# Fitting a nanobody to an SCP2 domain

How can a binder cover a surface where greasy side chains sit among charged ones? Burying the first is favorable, but stripping water from the second is costly unless they find new partners. The target here, an SCP2 domain-containing protein from the Asgard group, poses this problem across a patch of strands and loops rich in aspartate. The structures are computed, and the effect of each substitution is inferred from a modelled interface rather than measured.

Target sequence: MVKIEARFRNFVAKFGGISKKLLDNLGEKAPDFVRMSLKANLQLDDKKYTLILSPEESNFMDGHDPFTEFKVISDEQFWHDVFDGKYTFFGGYTRNLVEIPNFRPNRYKVFFISGMLAMLQSMKVTF

Starting nanobody: DVQLQASGGGSVQAGGSLRLSCVASQNIFEFKLLGWYRQVPGSQRERVALIKNDRANYAGSVEGRFTISRDNAKNSIYLQMNNLKPEDSAVYYCRALSDNDYWGQGTQVTVSS

Structure prediction before any mutation:
Amino acid sequence: MVKIEARFRNFVAKFGGISKKLLDNLGEKAPDFVRMSLKANLQLDDKKYTLILSPEESNFMDGHDPFTEFKVISDEQFWHDVFDGKYTFFGGYTRNLVEIPNFRPNRYKVFFISGMLAMLQSMKVTF
Amino acid sequence: DVQLQASGGGSVQAGGSLRLSCVASQNIFEFKLLGWYRQVPGSQRERVALIKNDRANYAGSVEGRFTISRDNAKNSIYLQMNNLKPEDSAVYYCRALSDNDYWGQGTQVTVSS
């Protein structure tokens, strides 16, 4: 069984790799997501992580960043289901499967992560 | 500290019903993800039902048969389990997940064919 941490590291690596290829090959014509950045504090069950999606600095690290207010709380199965494509990240929020305390001011980050995963999955990327 | 006490498990024949209860030592409105999980020996705990703001989400295997509810005056959540099947046999845990992660001690449900 693939551990959820490994799936997140794979996601970050594939996001970074694809973003770098698109930027290198297309320059100004690369899709906007290759230049966007966000940071999220994730809580999966009792474990805490920081997810960073940004140009050349994407990472998945232990612990929370005290300067980041965007927080996502769920069990681990939620993220397995999202990575398996059973529902989108945002679809999980509307189904009460994940808690996002400051959703409204961080909604563009939710939409970005949700849309990015869906796009990568439509390209047959697996995590 | 929040303490959760689960009860209501037992043995029942297939097709039967049980009602599980979970009493919290504090007001459960402060918790973000409330619900029930179950575990068969040798497997990971699996989500059964979650409730937030009077809305429930159920695992596909129990949808239509189980109902999660809460009683705010009693600091309790419940799981009504109808039309039980042998595959529902497990230890059932209530859980309150917020910044902290609290589990009840579990209650055994055994469904015989």

Residues are numbered sequentially along each chain, without an antibody numbering scheme. Substitutions are always in the binder, and each design is compared with its parent, the best design so far.

## 1. L33→P / S98→R

In the binder, L33 of CDR1 grazes target I73, S74, N96, V98 and E99, while S98 of CDR3 makes a backbone hydrogen bond to target Q43. What do proline and arginine do here?

The pair is predicted to be severely damaging, and no reliable bound arrangement emerges. Proline may distort the backbone, or arginine may be too bulky, but their effects cannot be separated.

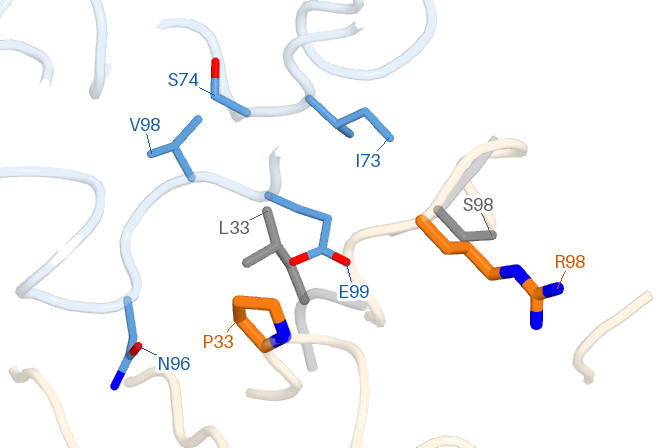
L33→P / S98→R near target I73, N96 and E99, with old side chains in gray, new ones in orange and target residues in blue. Each close-up shows one of several predicted models, with close polar atoms joined by dashes; a bond that most other predictions lack is treated as absent in the text.

## 2. K52→R

Binder K52, in CDR2, rests against target N96 and forms a salt bridge with target E99. How does another positive side chain compare?

Arginine is expected to reduce affinity sharply, and the starting design remains the parent. The model cannot place the binder with confidence, so no contacts explain why so conservative a change fares this way.

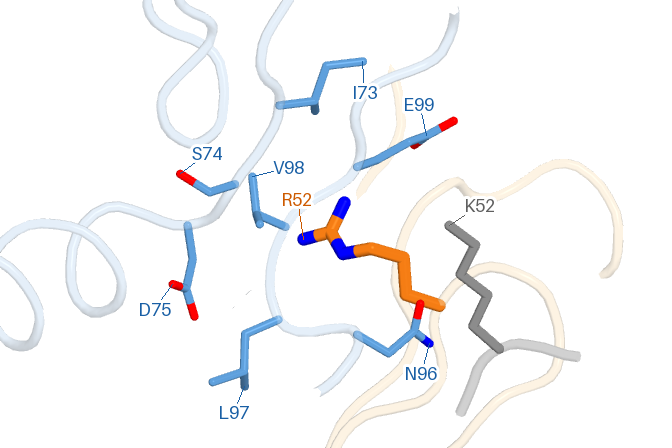
K52→R near target N96, L97 and E99.

## 3. K32→Y / D101→S

Binder K32, in CDR1, lies against target E99. Binder D101, in CDR3, touches target D46 and shares its negative charge with both that residue and nearby D45. What follows when both binder charges go?

The change is predicted to be advantageous, and this design becomes the parent. Y32 covers target I73 as well as E99, S101 only brushes target D46, and binder L97 loses contact with target S74. Added hydrophobic contact and relief of repulsion are both plausible causes, though neither is isolated.

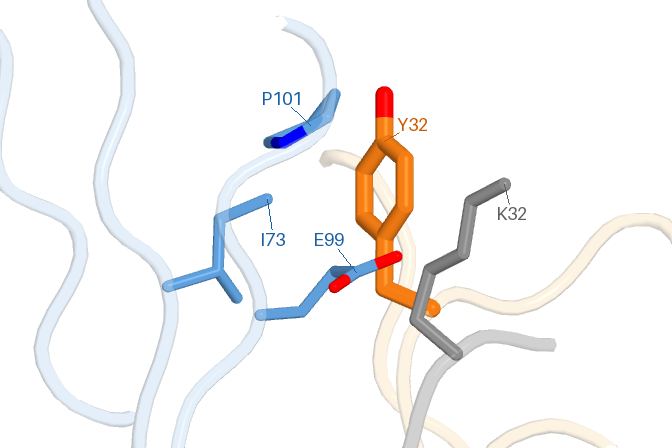
K32→Y beside target I73, E99 and P101.

## 4. K52→R

In the new parent, binder K52 still pairs with target E99. What does arginine do in this background?

Here it is predicted to strengthen binding, and it is carried forward. R52 keeps the salt bridge, lies against target Y93 and E99, and hydrogen-bonds to target N96 and the Y93 backbone. Its broad guanidinium group can serve several partners at once. Given design 2, that benefit seems to depend on one or both substitutions from design 3.

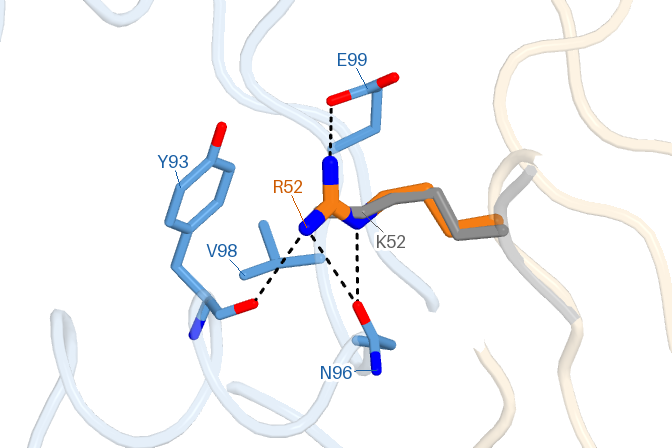
K52→R among target Y93, N96 and E99.

## 5. R55→Q / N57→E

In CDR2, binder R55 touches target N96, while binder N57 contacts target L97 and hydrogen-bonds to the backbone of target R95. How do glutamine and glutamate compare?

A large loss of affinity is expected. Q55 gains a hydrogen bond to target N96, but E57 loses the backbone bond. Binder L33 leaves target V98 and E99, and binder R47 leaves target L97, although it gains a salt bridge to target D81. The lost contacts, or a more negative loop facing an acidic surface, could be responsible.

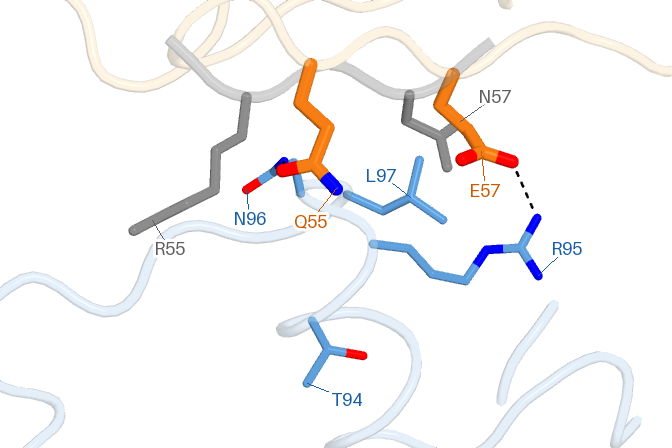
R55→Q / N57→E near target R95, N96 and L97.

## 6. S101→K

Binder S101 sits against target D46. What happens with a positive charge opposite this aspartate?

Lysine is predicted to weaken binding greatly, even though it keeps the contact and forms a salt bridge with target D46. The contacts do not explain the loss. An ion pair may simply fail to repay the cost of desolvating and ordering a long side chain.

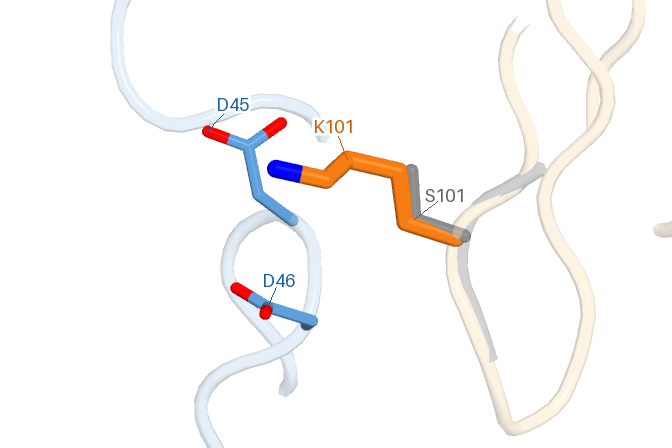
S101→K beside target D45 and D46.

## 7. L33→R

Binder L33 now nestles against target V98 and E99. How does arginine fare between a hydrophobic and an acidic neighbor?

It is predicted to be highly damaging, leaving no dependable model of the complex. Despite the nearby glutamate, this spot probably suits a compact nonpolar side chain better than a long, charged one.

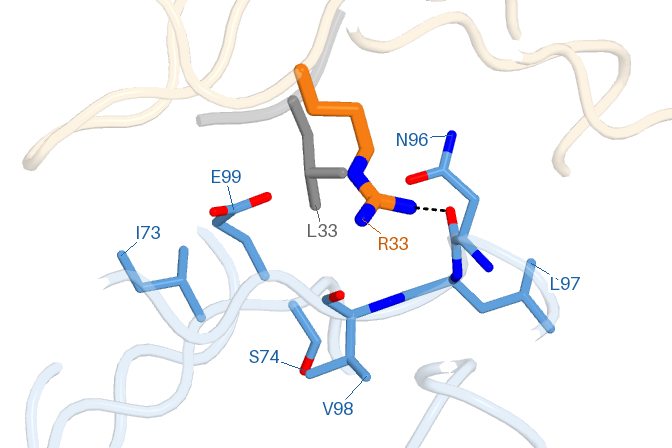
L33→R near target I73, V98 and E99.

## 8. R52→Y / R55→T

Binder R52 engages target Y93, N96 and E99, and binder R55 touches N96. What is the effect of two uncharged, hydroxyl-bearing replacements?

Predicted binding weakens markedly. Y52 touches target N96 and E99 but lacks arginine's salt bridge and hydrogen bonds, and binder Y32 loses target I73, E99 and P101. New hydrogen bonds, from T55 to target N96 and binder S98 to target E99, apparently do not compensate. Losing the R52 network is a likely cause, though both positions change.

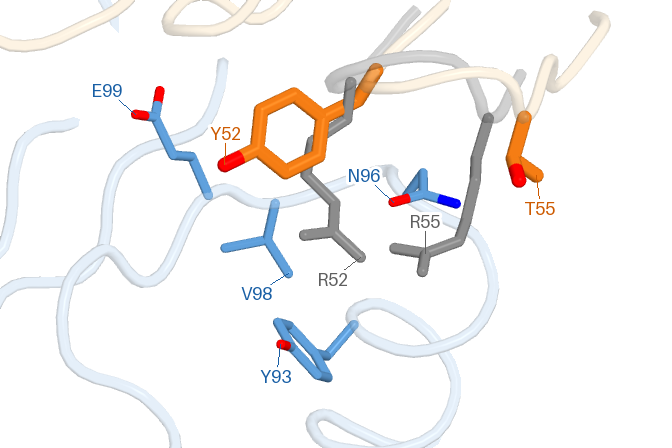
R52→Y / R55→T near target Y93, N96 and E99.

## 9. L33→M

What if binder L33, against target V98 and E99, gives way to an unbranched hydrophobic residue?

Methionine is expected to reduce affinity, though less drastically than arginine. M33 contacts target L97 instead, while binder Y32 loses target P101 and binder R52 loses target Y93. Leucine's shape, beyond its hydrophobicity, may help seat its neighbors.

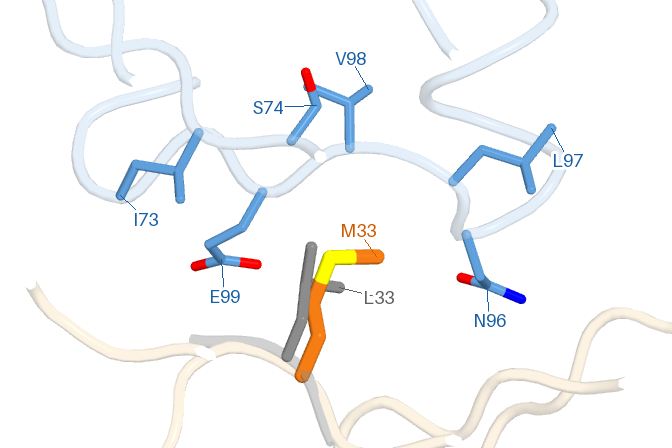
L33→M near target L97, V98 and E99.

## 10. S98→G

Binder S98 bonds to target Q43 through its backbone. What comes of removing the side chain?

Glycine is predicted to enhance affinity, making this design the parent. The backbone bond persists and no new contact accounts for the gain. Glycine may let CDR3 adopt its bound shape with less strain.

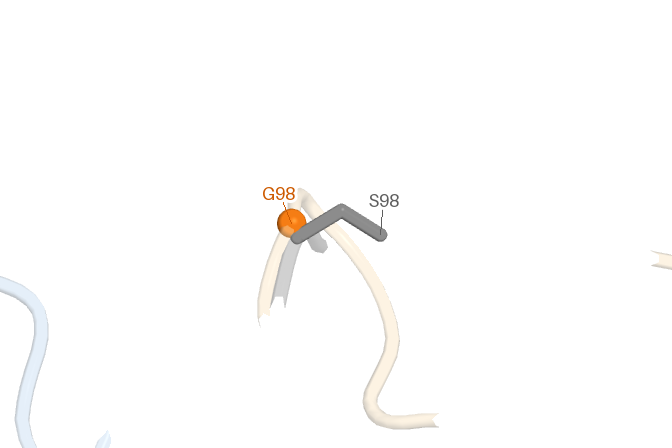
S98→G, with no target residue close enough to be drawn.

## 11. E30→R / R55→G

Binder E30, in CDR1, has no lasting contact with the target, and binder R55 now only skims target N96. Do their side chains matter?

The pair is predicted to be tolerated with little change, so the parent stays. R30 finds no stable partner and G55 still skims N96, which gains a backbone hydrogen bond from binder A56 and a contact with binder N57. Both substituted positions appear peripheral.

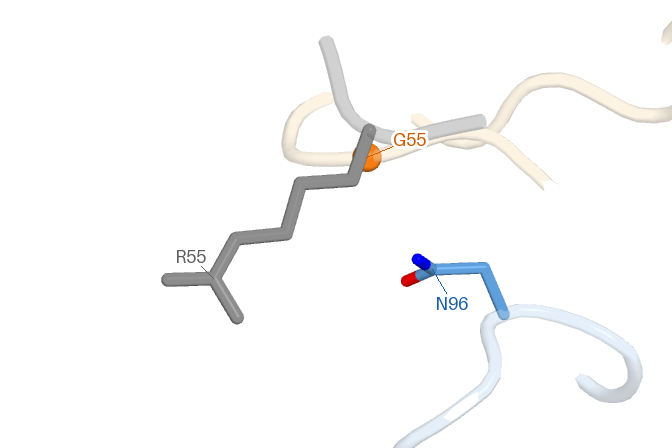
R55→G near target N96.

## 12. R95→I

Binder R95, at the base of CDR3, lies against target D45 in a salt bridge. How does a branched hydrocarbon compare?

Isoleucine is predicted to be damaging. I95 makes no persistent target contact. Binder Y37 and L97 gain contacts with target D75, and binder S101 bonds to target Q43, but these seem a poor exchange for pairing the charge of D45.

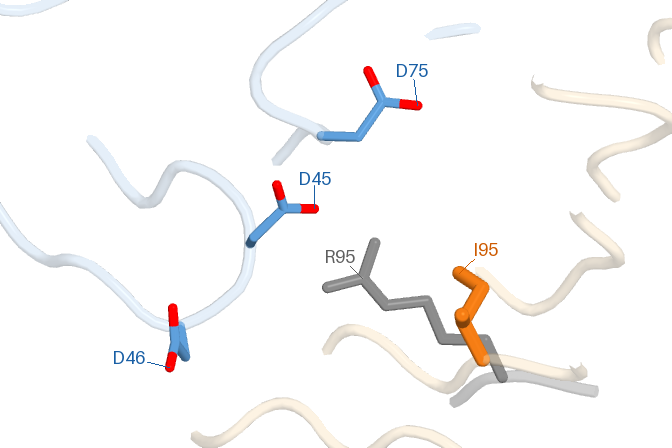
R95→I near target D45, D46 and D75.

## 13. R55→G

Binder R55 makes only glancing contact with target N96. What does glycine do on its own?

Expected affinity is about the same, and the parent is retained. The glancing contact remains, and binder A56 again gains a backbone bond to N96. This arginine appears dispensable, which hints that designs 5 and 8 suffer mainly from their changes at binder positions 57 and 52.

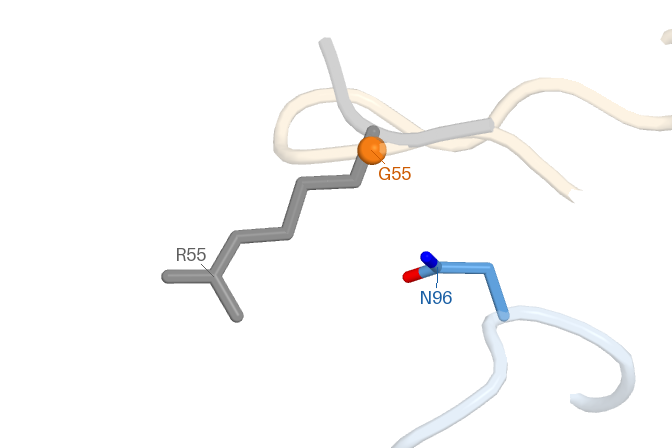
R55→G beside target N96.

## 14. N100→G

Binder N100, in CDR3, lightly touches target Q43 and K48. What does another glycine in this loop bring?

It is predicted to be tolerated without benefit and is not kept. G100 brushes only Q43. Binder D99 loses its salt bridge to target K71 while binder S101 gains contact with target D45, changes that may offset each other.

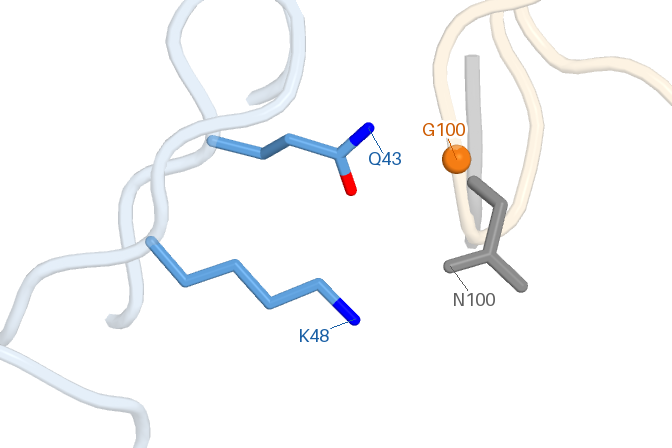
N100→G near target Q43 and K48.

## 15. L97→R / G98→Y

Binder L97 fits against target D45, I73 and S74, next to the backbone bond from binder G98 to target Q43. How does CDR3 respond to two larger residues?

The pair is expected to reduce affinity severely, and the binder's position becomes uncertain. Arginine may disrupt the hydrophobic contact with target I73, or tyrosine may constrain the loop; either could suffice.

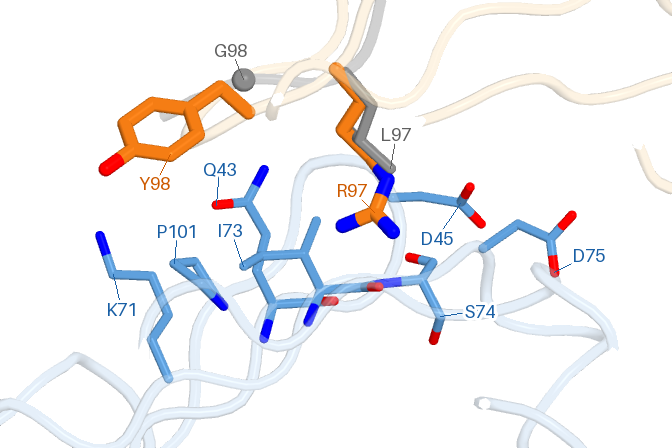
L97→R / G98→Y laid onto the parent's pose, near target Q43, D45, I73 and S74.

## 16. N53→G

Binder N53, in CDR2, just reaches target E99. What happens without its amide?

Predicted binding is essentially unchanged, and the parent stands. G53 makes no regular target contact, while binder A56 gains a backbone bond to target N96. The amide probably contributes little.

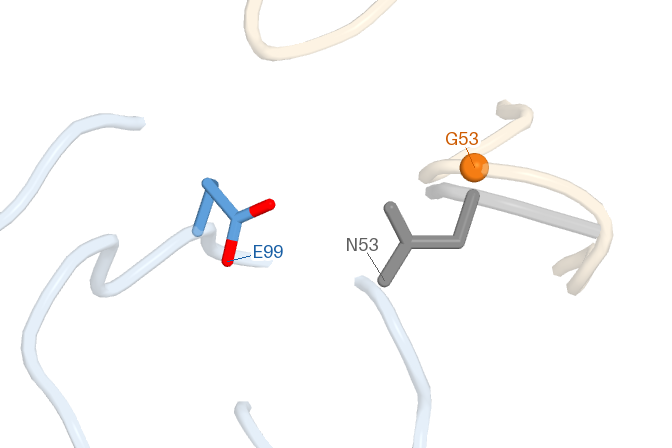
N53→G near target E99.

## 17. Y32→G

Binder Y32 spreads over target K71, I73, E99 and P101. What does deleting the ring do?

Glycine is predicted to be tolerated, with no gain to carry forward. G32 merely grazes E99, and binder G98 loses its backbone bond to target Q43. The contacts do not explain why this costs so little. The result hints that design 3 owes its gain to removing D101 or K32 more than to adding a ring.

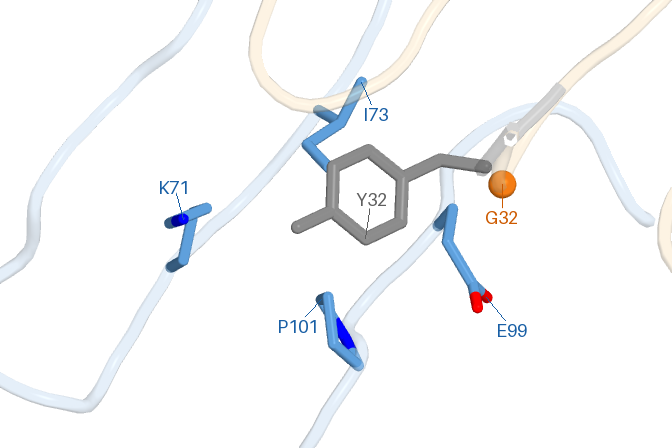
Y32→G near target K71, I73, E99 and P101.

## 18. G98→D

Binder G98 holds target Q43 by a backbone hydrogen bond. How does aspartate fare here?

It is predicted to weaken binding and is not adopted. The backbone bond survives, but binder L33 loses contact with target V98. As with serine, a side chain here may hinder the loop's preferred shape, and a negative charge may also sit poorly near an acidic surface.

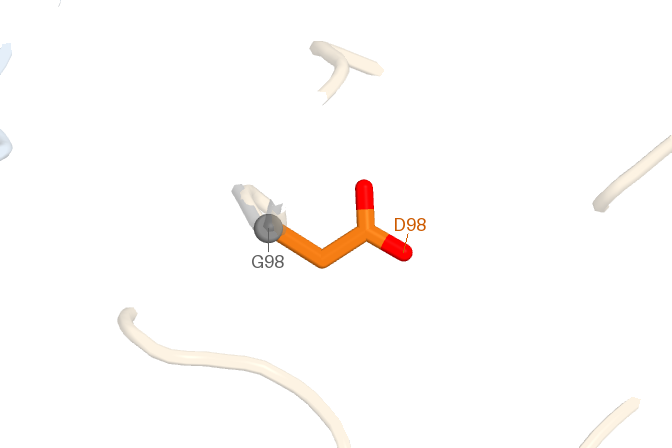
G98→D, with no target residue near enough to be drawn.

## What the target asks of a binder

Design 10 is the best overall. It carries K32→Y / K52→R / S98→G / D101→S and has a confidently modelled interface, with predicted binding much stronger than at the start.

Final sequence: DVQLQASGGGSVQAGGSLRLSCVASQNIFEFYLLGWYRQVPGSQRERVALIRNDRANYAGSVEGRFTISRDNAKNSIYLQMNNLKPEDSAVYYCRALGDNSYWGQGTQVTVSS

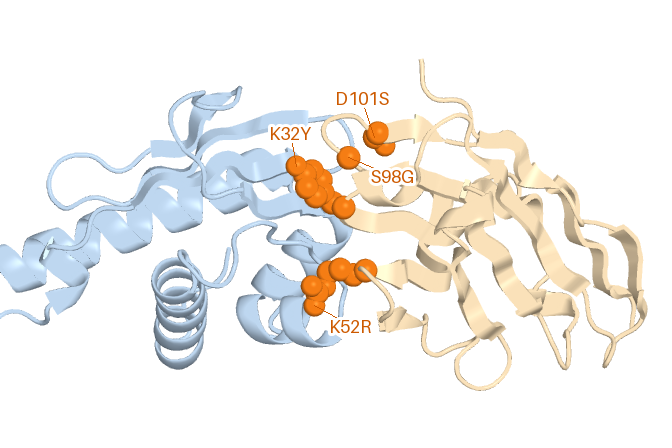
The final complex, with the target pale blue, the binder pale orange and side chains that differ from the start as orange spheres.

The predictions favor well-placed arginines. Binder R95 pairs with target D45, and binder R52, once positions 32 and 101 have changed, links target Y93, N96 and E99. They also favor leucine at binder 33 against target V98, glycine at binder 98 by target Q43, and a small neutral serine at binder 101, which hydrogen-bonds to target D46.

Binder L97 on target I73 and binder N57 on the target R95 backbone look worth keeping, although neither is changed alone. Binder Y37 and R47 hold target D75, and binder L50 covers target L97, but these are untested. Binder positions 30, 32, 53, 55 and 100 accept the replacements tried in design 10.

The predictions disfavor arginine or methionine at binder 33, aspartate at 98, lysine at 101, and trading away the charge at 95. On this surface, an opposite charge nearby is not reason enough to add one: the side chain must also fit.